Designing a nanobody against a Neocallimastigaceae phospholipid-binding protein

Target, the phospholipid-binding protein: MFTVTSKSFTNKGPLDIKYSNFGEDVNPELTWTNVPEGTKSFCIINDDPDCPIGTWVHWLVKNIPANVNSVPENSVPGEEVTTSWGVKGYKGPRPPSGTHRYFFKVYALKTETMKANNVDDFYKEAEANKIAVAEIYGTFSKPK

Starting nanobody, numbered sequentially along the chain: EVQLVESGGGLVQAGGSLRLSCVASGIGFLSYALAWYRQPPGNERDWVATIFRGKTRYADSVKGRFTVSRDNAKNTLYLQMNSLEPEDTATYYCWDHIKDIWGQGTLVTVSS

The two are predicted to dock like this:
């Protein structure tokens, strides 16, 4: 099964402040395995479905080469796309209240490139061209 | 620096209506991601409504009764509250998600 893991956090476990907007604001490490046959590229979606204003997108990366199966901390494995924050690049958790889940989704795609340049098009293109999706999530609460 | 100032709170009888306003002071502007929250007496702050690039969302408890809107010319966020119930009694806050700033609140009291 196509699977993603992290050296930075345990699935369903807490995200360290390092990966949040209150800390260093850098992406955690991700590694994916058991890549489906026919995969031509990957993309990454990092989103928060628990935000009251709707799913909030923190990171979008497209055009990750098929021979790449990991991303180190604070690294960009492909081309970044403008997020819900209105900027390109990873911007970490900043929940207004409560504990939110922050999903890192790795899509194995049957196409070599993506054309999407905004949030809505990114989701549509990723879903239309996926072979498989692997996901992991961490939790985060505003520090006190 | 930008500060958010809520107004329009007060005492109203059940079934009544109020319109809350939230204005940005100084030279700043409200962002594209804005919300209303409320804090009932003795309770935590609860989400009420959101306006995000023209799209609106509402908590189930207020859907159909409350309407969030904005007027860009006046740099103001509104919350129209109709069919008010005693359970709507709270201090109401506006929040700018992008700038992570809160107003100081306006008290709404709904009497039965």
């Amino acid at each position: 099964m196509f699977t993603v893991t992290s050296k930075s956090f345990t699935n369903k476990g807490p995200l360290d402040i390092k990966y949040s907007n209150f800390g260093e604001d850098v992406n955690p490490e991700l590694t994916w395995t058991n890549v489906p046959e026919g995969t031509k590229s990957f993309c990454i979606i990092n989103d928060d479905p628990d935000c009251p204003i709707g799913t909030w997108v923190h990171w979008l990366v497209k055009n990750i080469p098929a021979n790449v199966n990991s991303v180190p901390e604070n690294s960009v494995p492909g081309e970044e796309v403008t997020t819900s924050w209105g900027v390109k690049g990873y911007k970490g958790p900043r929940p207004p209240s409560g504990t939110h889940r922050y999903f890192f989704k790795v899509y194995a795609l049957k196409t070599e490139t993506m054309k999407a340049n905004n949030v809505d098009d990114f989701y549509k293109e990723a879903e239309a061209n996926k072979i498989a999706v692997a996901e992991i999530y961490g939790t985060f609460s505003k520090p006190k | 620096e930008v500060q958010l100032v809520e107004s329009g709170g007060g005492l109203v009888q059940a079934g009544g209506s109020l319109r809350l306003s939230c204005v940005a002071s100084g030279i700043g502007f409200l962002s594209y991601a804005l919300a209303w929250y409320r804090q009932p007496p003795g309770n935590e702050r609860d989400w009420v409504a959101t306006i995000f690039r023209g799209k609106t969302r509402y908590a189930d408890s207020v859907k159909g009764r409350f309407t969030v809107s904005r007027d860009n010319a006046k740099n103001t966020l509104y919350l129209q509250m109709n069919s008010l119930e005693p359970e709507d009694t709270a201090t109401y806050y506006c929040w700018d998600h992008i700038k992570d700033i809160w107003g100081q609140g306006t008290l709404v009291t709904v009497s039965s």

All structures and binding effects here are predictions from computer models, not measurements.

1. The first mutant changed the nanobody's alanine 33 to aspartate in CDR1, where the alanine lay against the target's Trp56. Judged against the starting design, it conferred diminished predicted binding and was dropped. The model found no reliable pose, perhaps because a charge is costly to bury beside an aromatic ring.

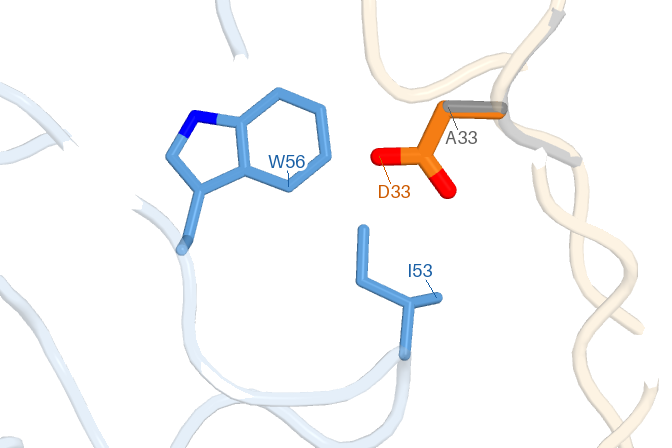
Alanine 33 to aspartate, laid onto the earlier pose near the target's Ile53 and Trp56, with the old side chain gray, the new one orange and target residues blue. Throughout, dashed lines are the polar contacts of just the one model drawn; the text goes by what most predictions agree on, which may be fewer bonds.

2. This mutant combined threonine 50 to isoleucine in CDR2 with tryptophan 95 to lysine in CDR3. The old residues touched the target's Ile53 and Pro96, respectively. According to the model, the pair decreased binding, so the starting design stayed. No dependable pose emerged. Losing a ring that sat against proline could be costly, but neither change was tested alone.

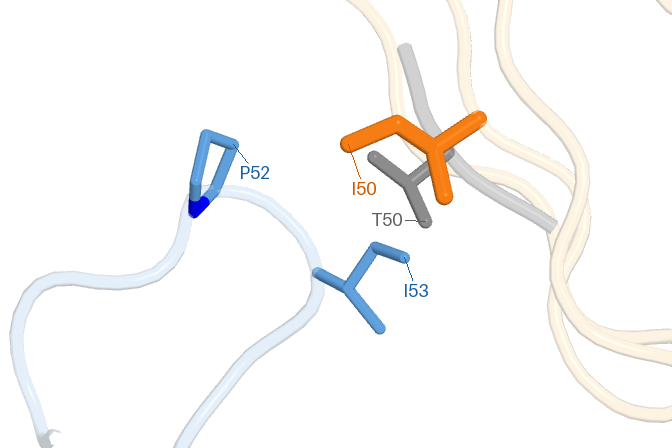
Threonine 50 to isoleucine, with the target's Pro52 and Ile53.

3. Lysine 55 to tyrosine altered a CDR2 residue that had no consistent contact with the target. The mutant showed reduced predicted binding and was set aside. It could not be placed with confidence, and the earlier contacts do not explain why.

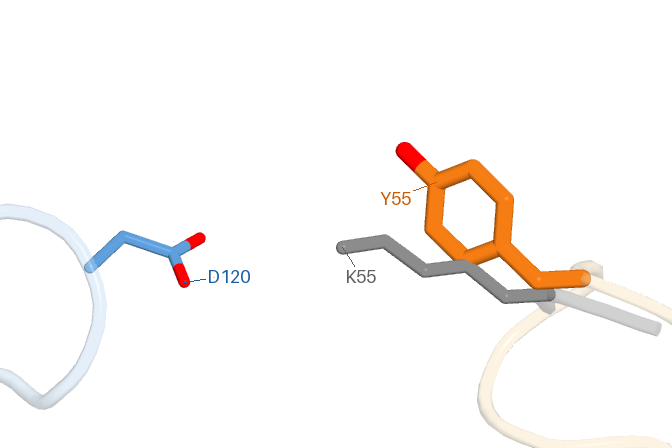
Lysine 55 to tyrosine, with the target's Asp120.

4. Aspartate 100 to leucine replaced a CDR3 residue that lay against the target's Arg94 and formed a salt bridge with it. The change was predicted to help binding greatly, and this became the best design so far. Leucine still touched Arg94 and also reached the target's Trp85. Elsewhere, the nanobody's Thr50 gained a hydrogen bond to the backbone of target Pro52, and its Arg57 shifted from Ile53 to Pro52. Covering tryptophan and the hydrocarbon stretch of arginine was probably worth more than the salt bridge.

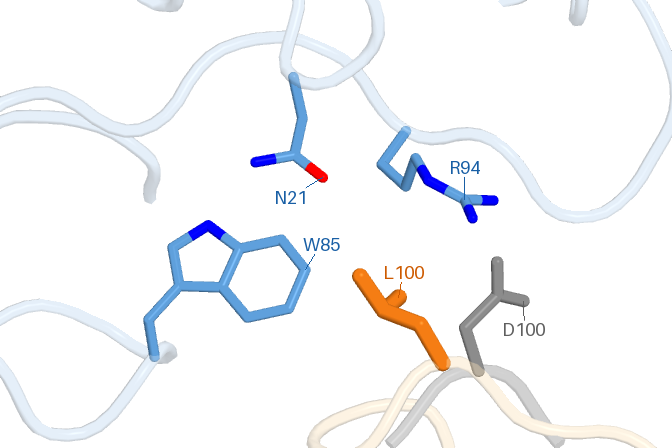
Aspartate 100 to leucine, with the target's Asn21, Trp85 and Arg94.

5. Isoleucine 98 to valine trimmed a CDR3 side chain that touched the target's Trp56 and Trp85. Set against the best design so far, the mutant was a stronger predicted binder and took its place. Valine contacted only Trp56. The lost contact does not explain the gain, though a smaller nonpolar group may fit more comfortably here.

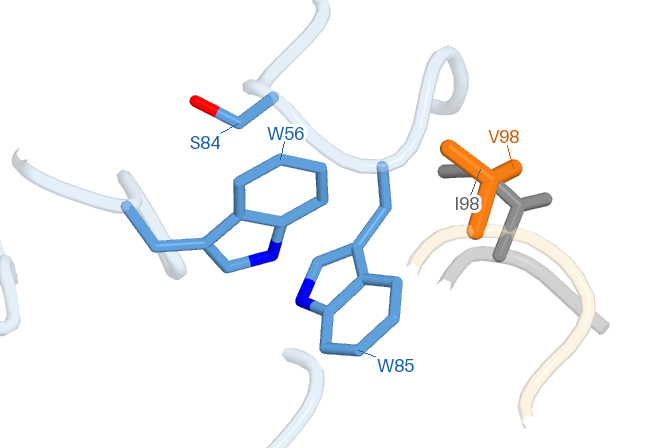
Isoleucine 98 to valine, with the target's Trp56, Ser84 and Trp85.

6. Next, histidine 97 to proline was paired with leucine 100 to aspartate, both in CDR3. The histidine had touched the target's Cys51, Ile53, Trp56 and Pro96, and the leucine its Trp85 and Arg94. The modelled interface bound far worse, and both changes were discarded. There was no credible pose. Aspartate had already fared worse than leucine at 100, and proline may have compounded that by distorting the loop.

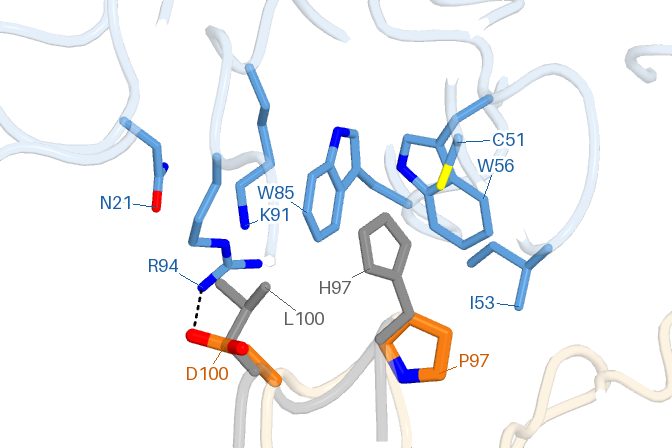
Histidine 97 to proline and leucine 100 to aspartate, with target residues including Trp56, Trp85 and Arg94.

7. Valine 98 to proline changed a residue resting on the target's Trp56. Compared with the best design so far, it conferred greatly diminished predicted binding, so valine stayed. The model could not settle on a pose. Proline is small and nonpolar too, but its ring restricts the backbone, which may not suit this loop.

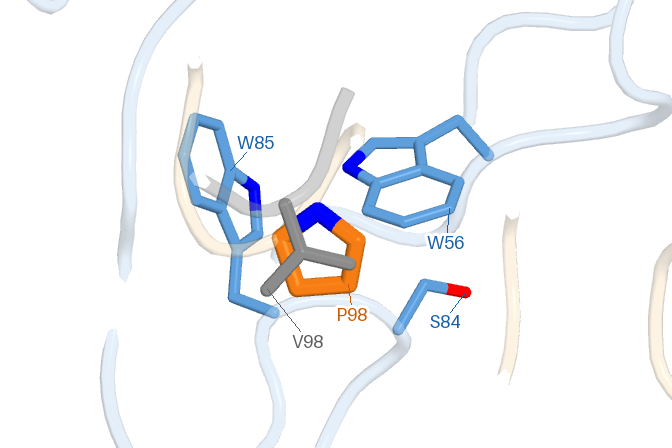
Valine 98 to proline, with the target's Trp56, Ser84 and Trp85.

8. Valine 98 to histidine put an aromatic ring at that same contact with the target's Trp56. According to the model, it sharply decreased binding and was not kept. Histidine touched the target's Trp85 and hydrogen-bonded to its backbone, but left Trp56. The new bond apparently could not make up for losing a compact nonpolar contact.

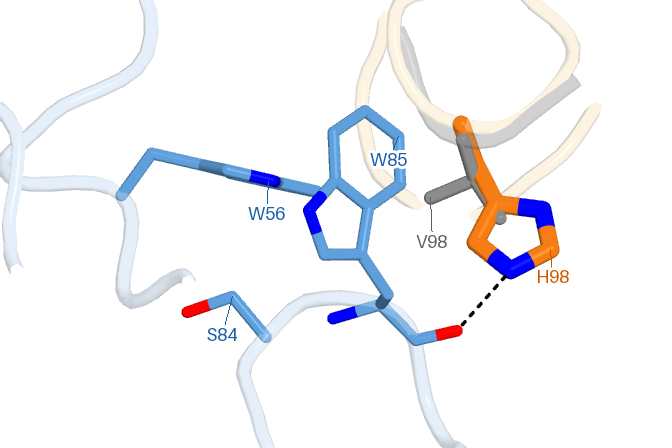
Valine 98 to histidine, with the target's Trp56, Ser84 and Trp85.

9. Phenylalanine 52 to arginine replaced a CDR2 ring lying against the target's Ile53 and Trp56. The mutant showed improved predicted binding and became the best design so far. Arginine kept those contacts and added hydrogen bonds to the backbone of the target's Ile53, Gly54 and Thr55, while the nanobody's Tyr32 came to rest on Trp56. Arginine probably suits this spot because its long stem can pack while its tip donates hydrogen bonds.

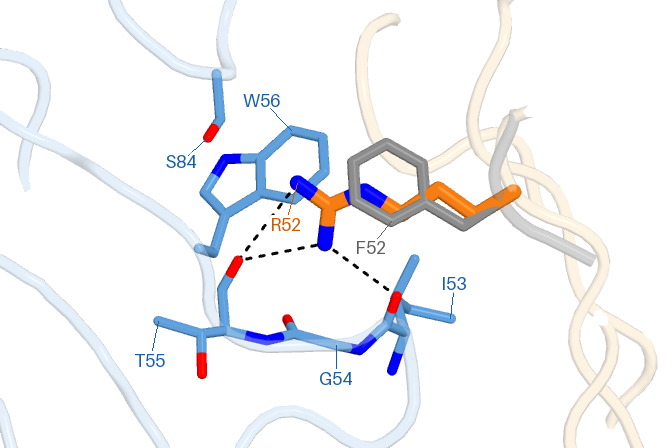
Phenylalanine 52 to arginine, with the target's Ile53, Gly54, Thr55, Trp56 and Ser84.

10. This mutant joined arginine 52 to asparagine with valine 98 to leucine. Both old residues touched the target's Trp56, and the arginine also lay on Ile53 and bonded to the backbone from Ile53 to Thr55. The pair was predicted to hurt binding badly and was dropped. Asparagine held on only to Ile53, while leucine touched Trp56 and Trp85. The nanobody's Tyr32 lost Trp56, and its His97 lost Cys51 and Pro96. Shorter reach at 52, extra bulk at 98, or both could be responsible.

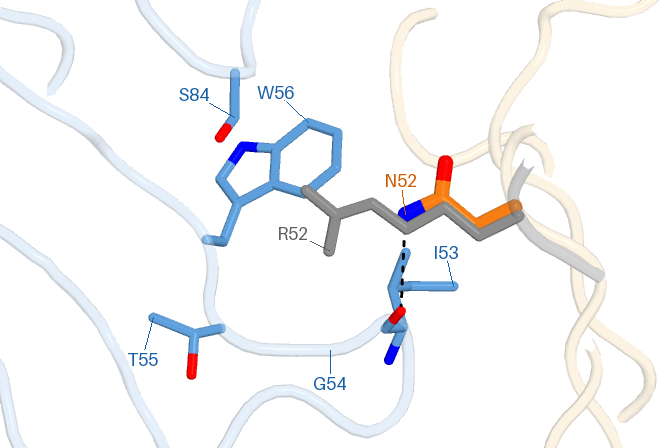
Arginine 52 to asparagine, with the target's Ile53, Gly54, Thr55, Trp56 and Ser84.

11. Histidine 97 to aspartate replaced the ring that sat among the target's Cys51, Ile53, Trp56 and Pro96. The mutant was a much weaker predicted binder than the best design so far, which was retained. No reliable pose was found. These nonpolar neighbors probably offer a carboxylate little in exchange for the water it must shed.

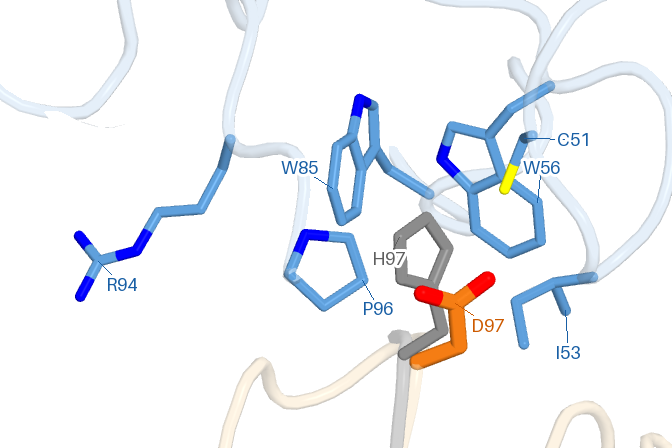
Histidine 97 to aspartate, laid onto the earlier pose, with target residues including Cys51, Ile53, Trp56 and Pro96.

12. Phenylalanine 29 to arginine in CDR1 came with threonine 50 to tryptophan in CDR2. The phenylalanine had no lasting target contact, while the threonine touched the target's Ile53 and bonded to its Pro52 backbone. The modelled interface bound better, and both changes were carried forward. Arg29 also made no steady contact, but Trp50 spread across the target's Cys51, Pro52, Ile53 and Pro96. The nanobody's Tyr32 traded its Trp56 contact for backbone bonds to Trp85 and Gly86, and its Arg52 traded bonds to Ile53 and Gly54 for one to Ser84. A broad ring covering a nonpolar patch is a plausible explanation, though neither change was isolated.

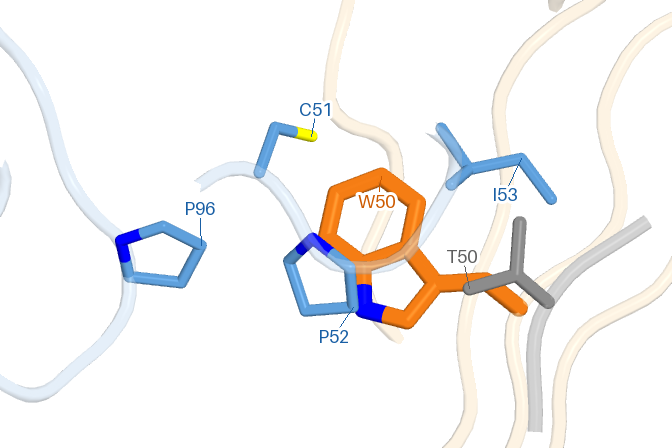
Threonine 50 to tryptophan, with the target's Cys51, Pro52, Ile53 and Pro96.

13. Leucine 100 to arginine changed the residue lying against the target's Trp85 and Arg94. Judged against the best design so far, it conferred diminished predicted binding, so leucine stayed. Arginine kept those contacts and hydrogen-bonded to the target's Asn21, but brought a positive charge close to its Lys91. The nanobody's Lys55 lost a bond to the Ile53 backbone, its Arg57 lost contact with Ile53, and its His97 left Pro96. Repulsion may have contributed, although aspartate's earlier showing suggests a preference for nonpolar chemistry over either charge.

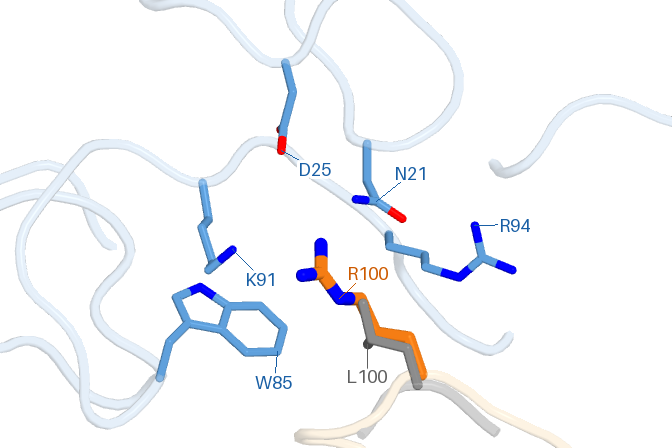
Leucine 100 to arginine, with the target's Asn21, Asp25, Trp85, Lys91 and Arg94.

14. Histidine 97 to leucine replaced a ring that now touched the target's Trp56, Trp85 and Pro96. According to the model, the change greatly decreased binding, and histidine was kept. The mutant had no trustworthy pose. With a nonpolar replacement faring poorly as well as a charged one, histidine's flat shape or its polar nitrogens may be what matters.

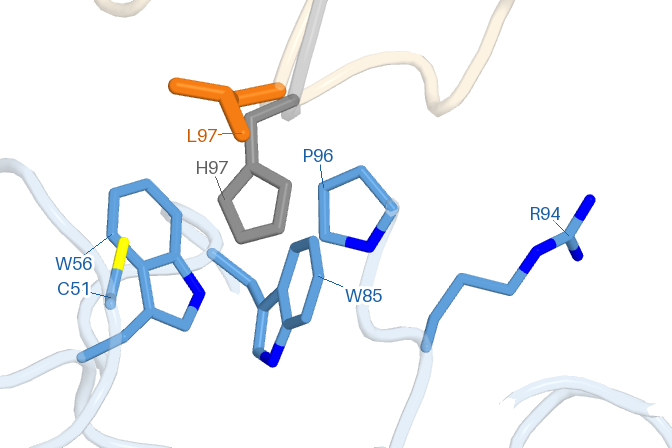
Histidine 97 to leucine, laid onto the earlier pose, with target residues including Trp56, Trp85 and Pro96.

15. Valine 98 to glutamate put an acidic residue where valine met the target's Trp56. The mutant showed reduced predicted binding and was set aside. Glutamate still touched Trp56, but the nanobody's Tyr32 lost its bonds to the backbone of the target's Ser84, Trp85 and Gly86. The longer, charged side chain may have unsettled that neighboring contact.

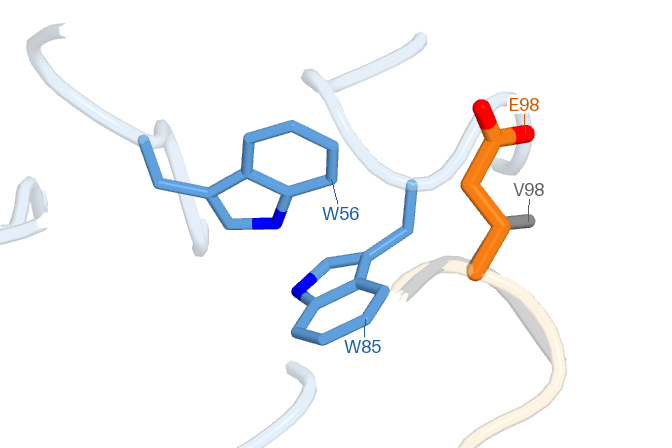
Valine 98 to glutamate, with the target's Trp56 and Trp85.

The best design overall was mutant 12, which had a confidently modelled interface and was predicted to bind far better than the start. It carried phenylalanine 29 to arginine, threonine 50 to tryptophan, phenylalanine 52 to arginine, isoleucine 98 to valine and aspartate 100 to leucine.

Final nanobody: EVQLVESGGGLVQAGGSLRLSCVASGIGRLSYALAWYRQPPGNERDWVAWIRRGKTRYADSVKGRFTVSRDNAKNTLYLQMNSLEPEDTATYYCWDHVKLIWGQGTLVTVSS

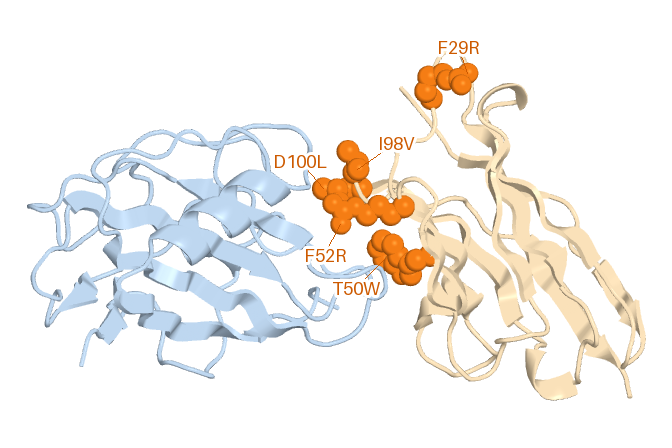
The whole final complex, with the target pale blue, the nanobody pale orange and side chains that differ from the start as orange spheres.

The predictions favor a binder that covers the target's nonpolar surface and hydrogen-bonds to the backbone around it. Near the target's Trp56 and Trp85, they favor alanine over aspartate at nanobody position 33, histidine at 97, a compact valine at 98 and a nonpolar leucine at 100, even beside the target's Arg94. At 52 they favor arginine, which can both pack and donate hydrogen bonds.

Aromatic residues covered the target's prolines in the final model: the nanobody's Trp47 and Trp50 on Pro52, and its Tyr37, Trp50, Trp95 and Trp102 on Pro96. Its Tyr32, Lys55 and Arg57 supplied backbone hydrogen bonds. Most of these were never varied alone, so their individual worth is uncertain.

The predictions argue against acidic residues at 33, 97, 98 and 100, arginine at 100 and tyrosine at 55. They also disfavor replacing His97, or putting proline or anything bulkier than valine at 98.